Interviewer: What is the target, and where does the binder sit?

Designer: It is a RelE/ParE family toxin from a type II toxin-antitoxin system of an Acidimicrobiia bacterium. The site spans strands and loops where aromatic side chains lie among arginines and histidines. Every structure and outcome here is a computed prediction, not a measurement.

Interviewer: The target sequence is: MMPRRRDRVAPPPRKGGWDCRYASNAAANSWGQFGASVPNNIRSAWELITADPRNRSKRQHPLRGRFATATVNGIQLPQWQYEVTGGGRIWYCIDDDKKTIWVTAVHPGHPKATE

The starting minibinder, 64 residues long, is: MTYEEFLKWLFENLEELAANFKKKTGENQFDFLSGDDDIAKAFADFLRSQGFAREAAFYESLMR

Modelled complex:
Amino acid sequence: MMPRRRDRVAPPPRKGGWDCRYASNAAANSWGQFGASVPNNIRSAWELITADPRNRSKRQHPLRGRFATATVNGIQLPQWQYEVTGGGRIWYCIDDDKKTIWVTAVHPGHPKATE
Amino acid sequence: MTYEEFLKWLFENLEELAANFKKKTGENQFDFLSGDDDIAKAFADFLRSQGFAREAAFYESLMR
């Protein structure tokens, strides 16, 4: 669909960056709800994940145990976690063949307490 | 207990559990689903000490 007057301007994809898609309708809904509550945090998460999904930091690391993989479109893929807020997490799989990040879950948690 | 029930319980209580775990053990900056075997064991023991034996057993089954 061609862009129209008043549409939100979409940034172009970064050269060499990863596509980012929802693995399920549940993930899409949770992303939308959580993102509405913490838009700056989820934008930063999206930028960091799509720039380097295998970056390791305090906020970004592979999951372990049963969570270390998930099945996306019939293919078992490595699964990682990004810490969006004190309690909020994004789970995503890395699909090298399609250069795509599949968001498998969004766990919103609670806002971090400042007390 | 189901996978979905456990995850809902865990993430609804995560900040409280993490704060109490840190207070009791001194561990800082722990993620319970990506930590090493020592951290995972310490968290399961902590859950049992707090009366969450069912959750502790389920957590252990997922982290193997």

How do they meet?

Designer: The binder's Y3, L7, L33, L62 and M63 gather around target F67, and its F11 lies against target R89, W91 and H107. Binder D31 and D37 form salt bridges with target R89 and R64, respectively.

Interviewer: With that as the working design, does the binder mutant S34E/A40T push affinity up or down?

Designer: Down, by prediction. Binder loop residue S34 rests against target H61, while A40 in helix 2 has no steady partner. The mutant cannot be placed reliably, and neither swap can be singled out. Both are dropped.

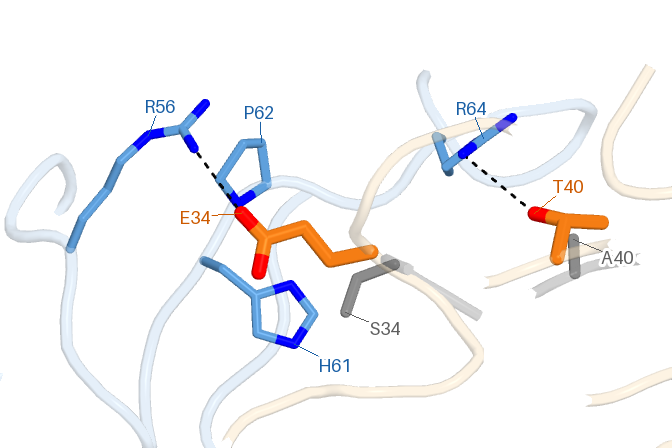
S34E/A40T near target R56, H61, P62 and R64, with old side chains gray, new ones orange and target residues blue. The close-ups each come from a single predicted structure, whose polar contacts are dashed; the text counts only contacts that most of the models share.

Interviewer: Does L10F favour or disfavour binding?

Designer: It is predicted to favour binding, and joins the working design. Neither residue at this helix 1 position steadily touches the target, and binder D31 loses its salt bridge, so the contacts don't explain the gain.

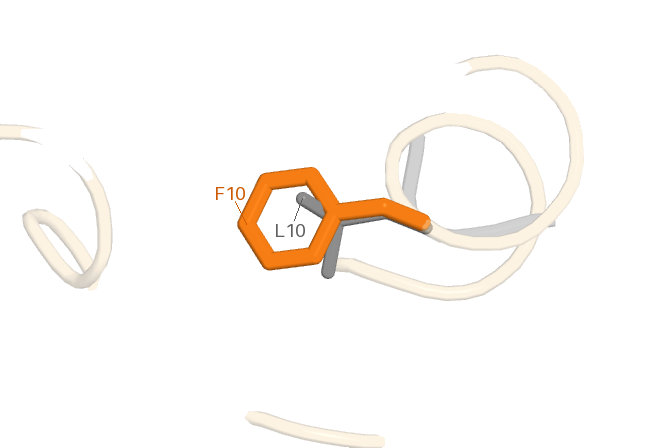
L10F, with no target residue close enough to draw.

Interviewer: After Y3E, does the binder attach better?

Designer: No, about as before in the model, so tyrosine stays. In helix 1 it touches target R66 and F67. Glutamate gives up F67 but adds a salt bridge to R66, perhaps an even trade.

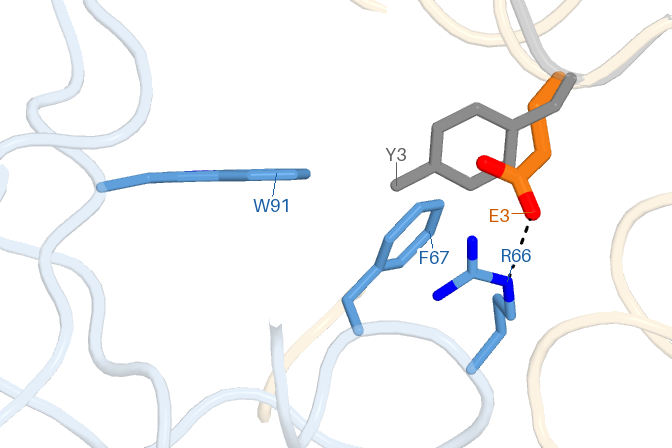
Y3E beside target R66, F67 and W91.

Interviewer: Describe the binding consequence of F11A.

Designer: Decline, and a large one is predicted. Alanine removes the helix 1 ring that lies against target R89, W91 and H107, and no dependable binding arrangement emerges. A methyl group probably cannot cover that surface.

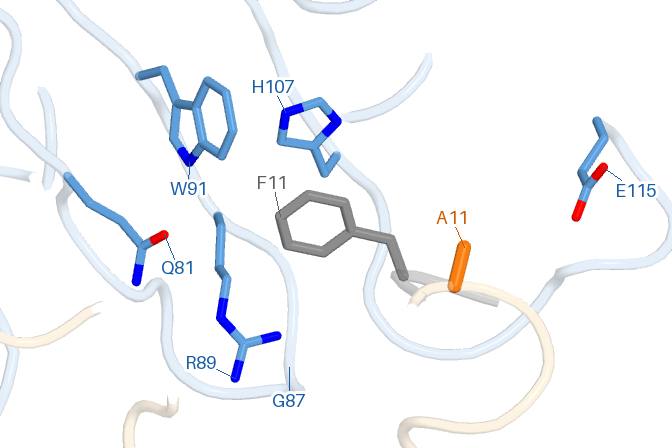
F11A facing target R89, W91 and H107.

Interviewer: Rate E15L/L62F as a modification.

Designer: Very harmful, the prediction says. Binder E15 in helix 1 meets target G86 and G87, hydrogen bonding to the latter's backbone. Binder L62 in helix 3 touches target R66 and F67 and pairs backbones with R66. The mutant's placement is uncertain, and either swap could be responsible.

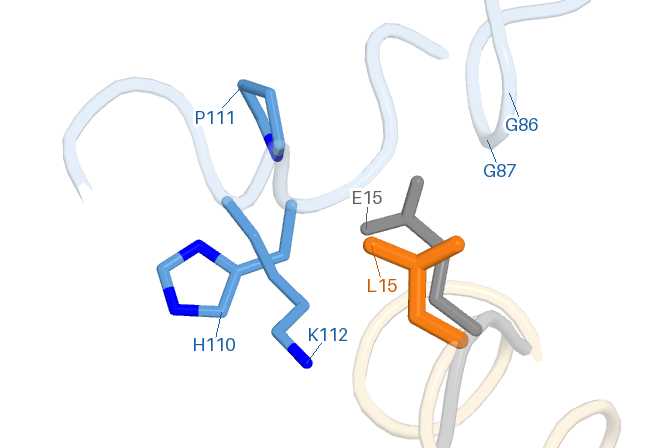
E15L laid onto the earlier design's pose, near target G86, G87 and H110.

Interviewer: Which way does M63D move affinity?

Designer: Far down, as modelled. The helix 3 methionine nestles against target R64 and F67, and the mutant finds no convincing fit. Aspartate might suit an arginine, but its charge is probably costly beside the phenyl ring.

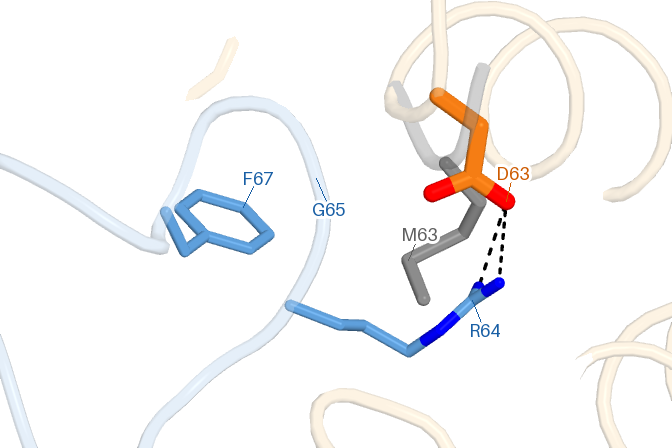
M63D next to target R64, G65 and F67.

Interviewer: Comment on whether F11E favours binding.

Designer: It strongly disfavours predicted binding, leaving no trustworthy complex. Glutamate could in principle pair with target R89, but that apparently cannot replace a ring that also covers target W91 and H107.

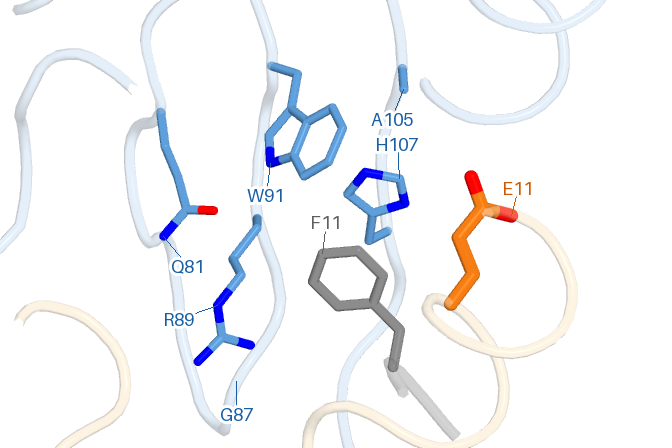
F11E among target R89, W91 and H107.

Interviewer: Does L7I/L33A attach better than the working design?

Designer: No, it is expected to attach far less well. Both leucines, in helix 1 and the loop, press against target F67 and W91. Isoleucine branches differently and alanine is shorter, so either could spoil the fit, though the new contacts are uncertain.

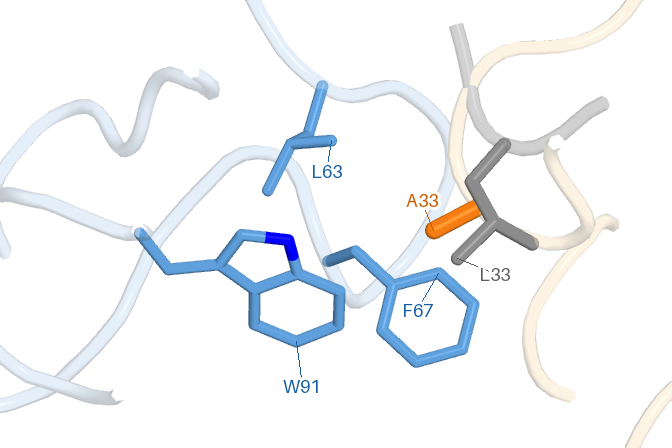
L33A near target L63, F67 and W91.

Interviewer: Give me a verdict on N28E.

Designer: Improvement, computed to be large, so it enters the working design. Neither residue at this loop position holds a target contact, but binder Q29 now reaches target K58, and binder D31 regains its salt bridge to target R89. The added negative charge may settle the loop against this basic surface.

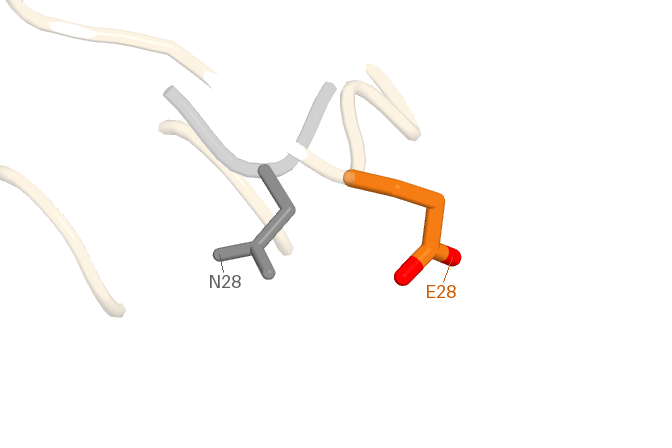
N28E, with no target residue within drawing range.

Interviewer: How would you rate A18Q/A40L?

Designer: Beneficial, by prediction, and both swaps carry forward. In helix 1, Q18 hydrogen bonds to target R89 and the backbone of target G86, where alanine has no steady contact. In helix 2, L40 leans on target R64, which alanine only grazes. These gains seem to outweigh the hydrogen bonds lost by binder E15 and D36.

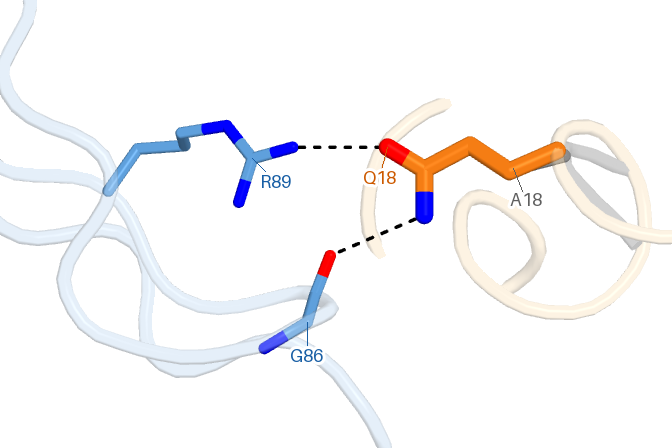
A18Q beside target G86 and R89.

Interviewer: Does S34D send affinity up or down?

Designer: Sharply down, in the model. Serine skims target H61 through R64, and Q81. Aspartate settles against H61, and although other contacts appear, binder D31 loses its salt bridge and binder L33 leaves target W91. A larger, charged residue probably displaces the loop.

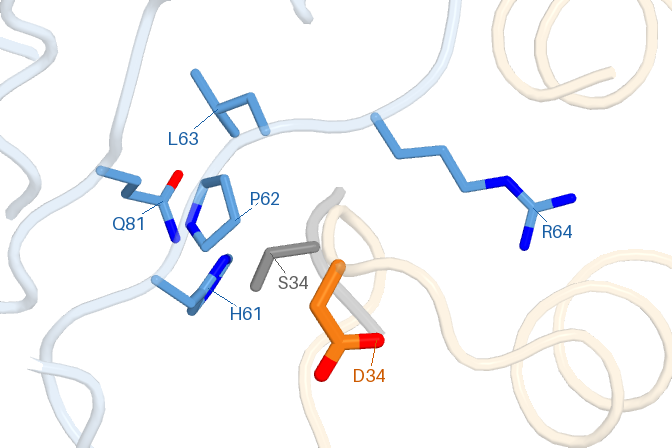
S34D amid target H61, P62, L63, R64 and Q81.

Interviewer: Is F11M favourable or unfavourable?

Designer: Strongly unfavourable for computed binding. Methionine retains target W91 and H107 but misses R89, and binder L14 slips off target G87. Hydrophobicity alone seems insufficient, and the broad, flat ring probably matters.

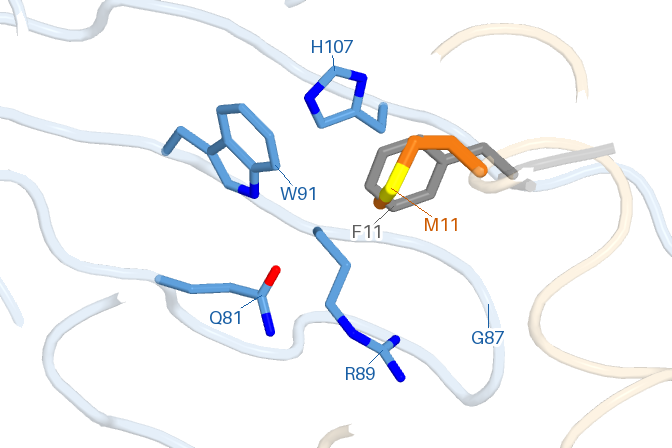
F11M against target R89, W91 and H107.

Interviewer: With Y3F/L40S, does the binder hold on better?

Designer: No, its predicted hold is much weaker. Without its hydroxyl, binder position 3 keeps target F67 but loses R66, while serine at 40 gives up target R64. Binder Q18 and D31 also lose their bonds to target R89. The two swaps' effects cannot be separated.

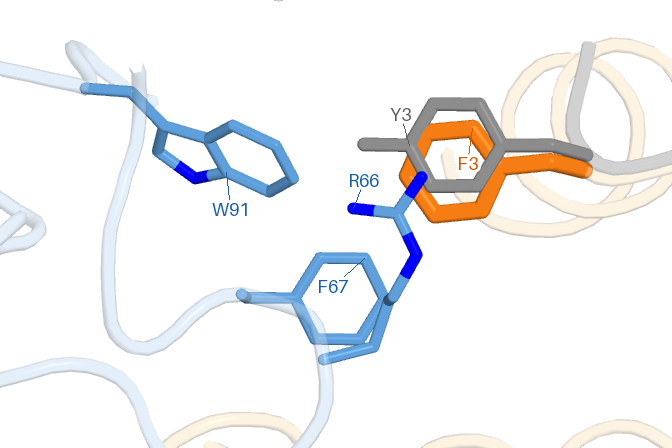
Y3F near target R66, F67 and W91.

Interviewer: Sum up E15L/D31S.

Designer: Decline, modelled as steep. In the working design, E15 touches target G86 and G87, while loop residue D31 bonds to target Q81 and R89. The mutant sits differently: L15 brushes target G32 and A36, S31 makes a backbone hydrogen bond to target D7, and binder Q18 loses its bonds. Removing either acid might unseat the binder.

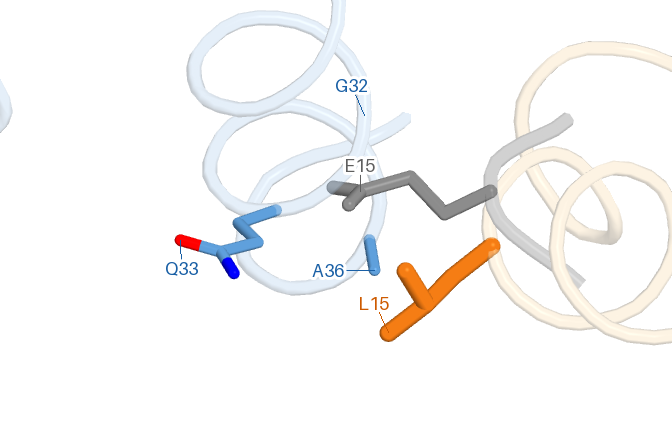
E15L near target G32, Q33 and A36, with the old binder laid onto the new pose.

Interviewer: What is your rating of Q18A?

Designer: Harmful, according to the prediction. Restoring alanine removes the hydrogen bonds to target G86 and R89. Because binder L40 remains, this isolates the glutamine and suggests it contributes in its own right.

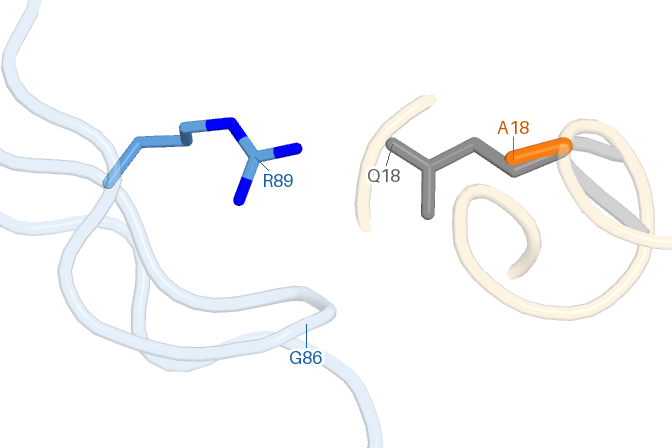
Q18A next to target G86 and R89.

Interviewer: Does F11S/L33D raise or lower affinity?

Designer: It lowers predicted affinity greatly, and where the mutant sits is unclear. Serine removes the ring covering target R89, W91 and H107, while aspartate puts a charge where the loop leucine meets target F67 and W91. Either loss of hydrophobic cover could be to blame.

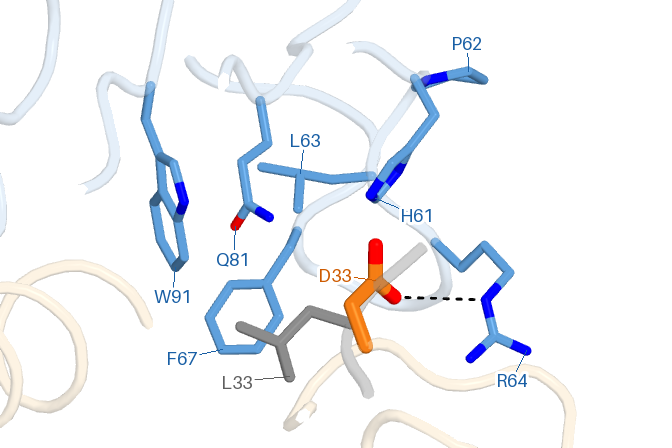
L33D near target L63, R64, F67 and W91.

Interviewer: Does D31M work for or against binding?

Designer: Heavily against, as computed. Methionine touches target H61 but forfeits the hydrogen bond to target Q81 and the salt bridge to target R89. Aspartate sits near a like charge, target E83, yet its polar bonds appear worth that cost.

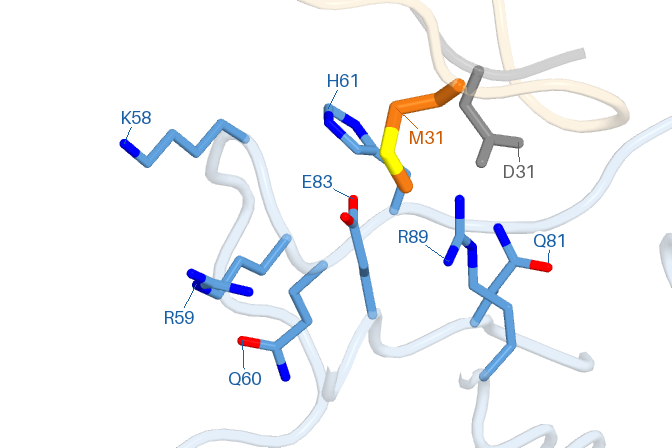
D31M among target H61, Q81, E83 and R89.

Interviewer: After Q29S/L40R, does the binder attach better?

Designer: No, far less well in the model, with no reliable placement. Binder Q29 in the loop and L40 in helix 2 rest on target K58 and R64, respectively. Serine may be too short, and arginine may repel R64, but neither is tested alone.

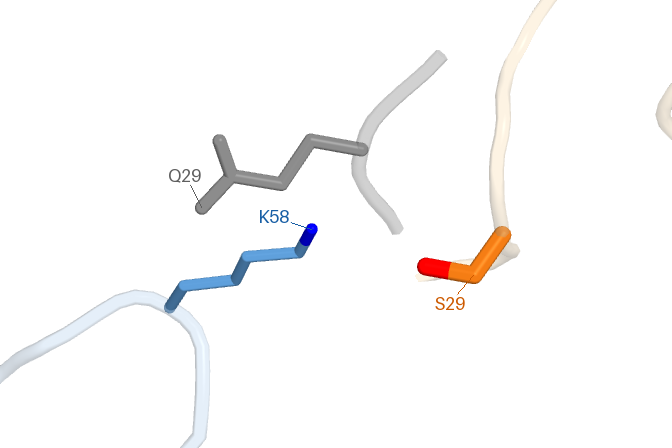
Q29S laid onto the earlier design's pose, beside target K58.

Interviewer: Which design is best overall?

Designer: The one carrying L10F/A18Q/N28E/A40L. It is predicted to bind far better than the start, with a confidently modelled interface. Its sequence is: MTYEEFLKWFFENLEELQANFKKKTGEEQFDFLSGDDDILKAFADFLRSQGFAREAAFYESLMR

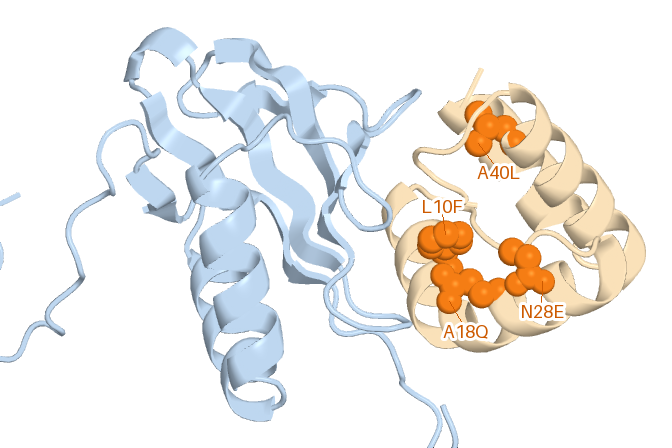
The final complex, target pale blue and binder pale orange, with side chains that differ from the start as orange spheres.

Interviewer: What does this target want from a binder?

Designer: The predictions favour hydrophobic cover for target F67 and W91. That means phenylalanine at binder position 11 and methionine at 63, and probably leucines at 7, 33 and 62, although those change only in paired swaps. Position 3 accepts tyrosine or glutamate.

Around that patch, they favour binder D31 and Q18 as polar partners for target R89, with binder D37 and L40 alongside target R64 and a small serine at 34. They also favour binder F10 and E28, which seem to act indirectly.

They argue against shrinking or replacing the ring at binder position 11, placing acids at 11, 34 or 63, and removing the polar groups at 18 or 31. Even on this arginine-rich site, negative charge appears useful only where it leaves the packing intact.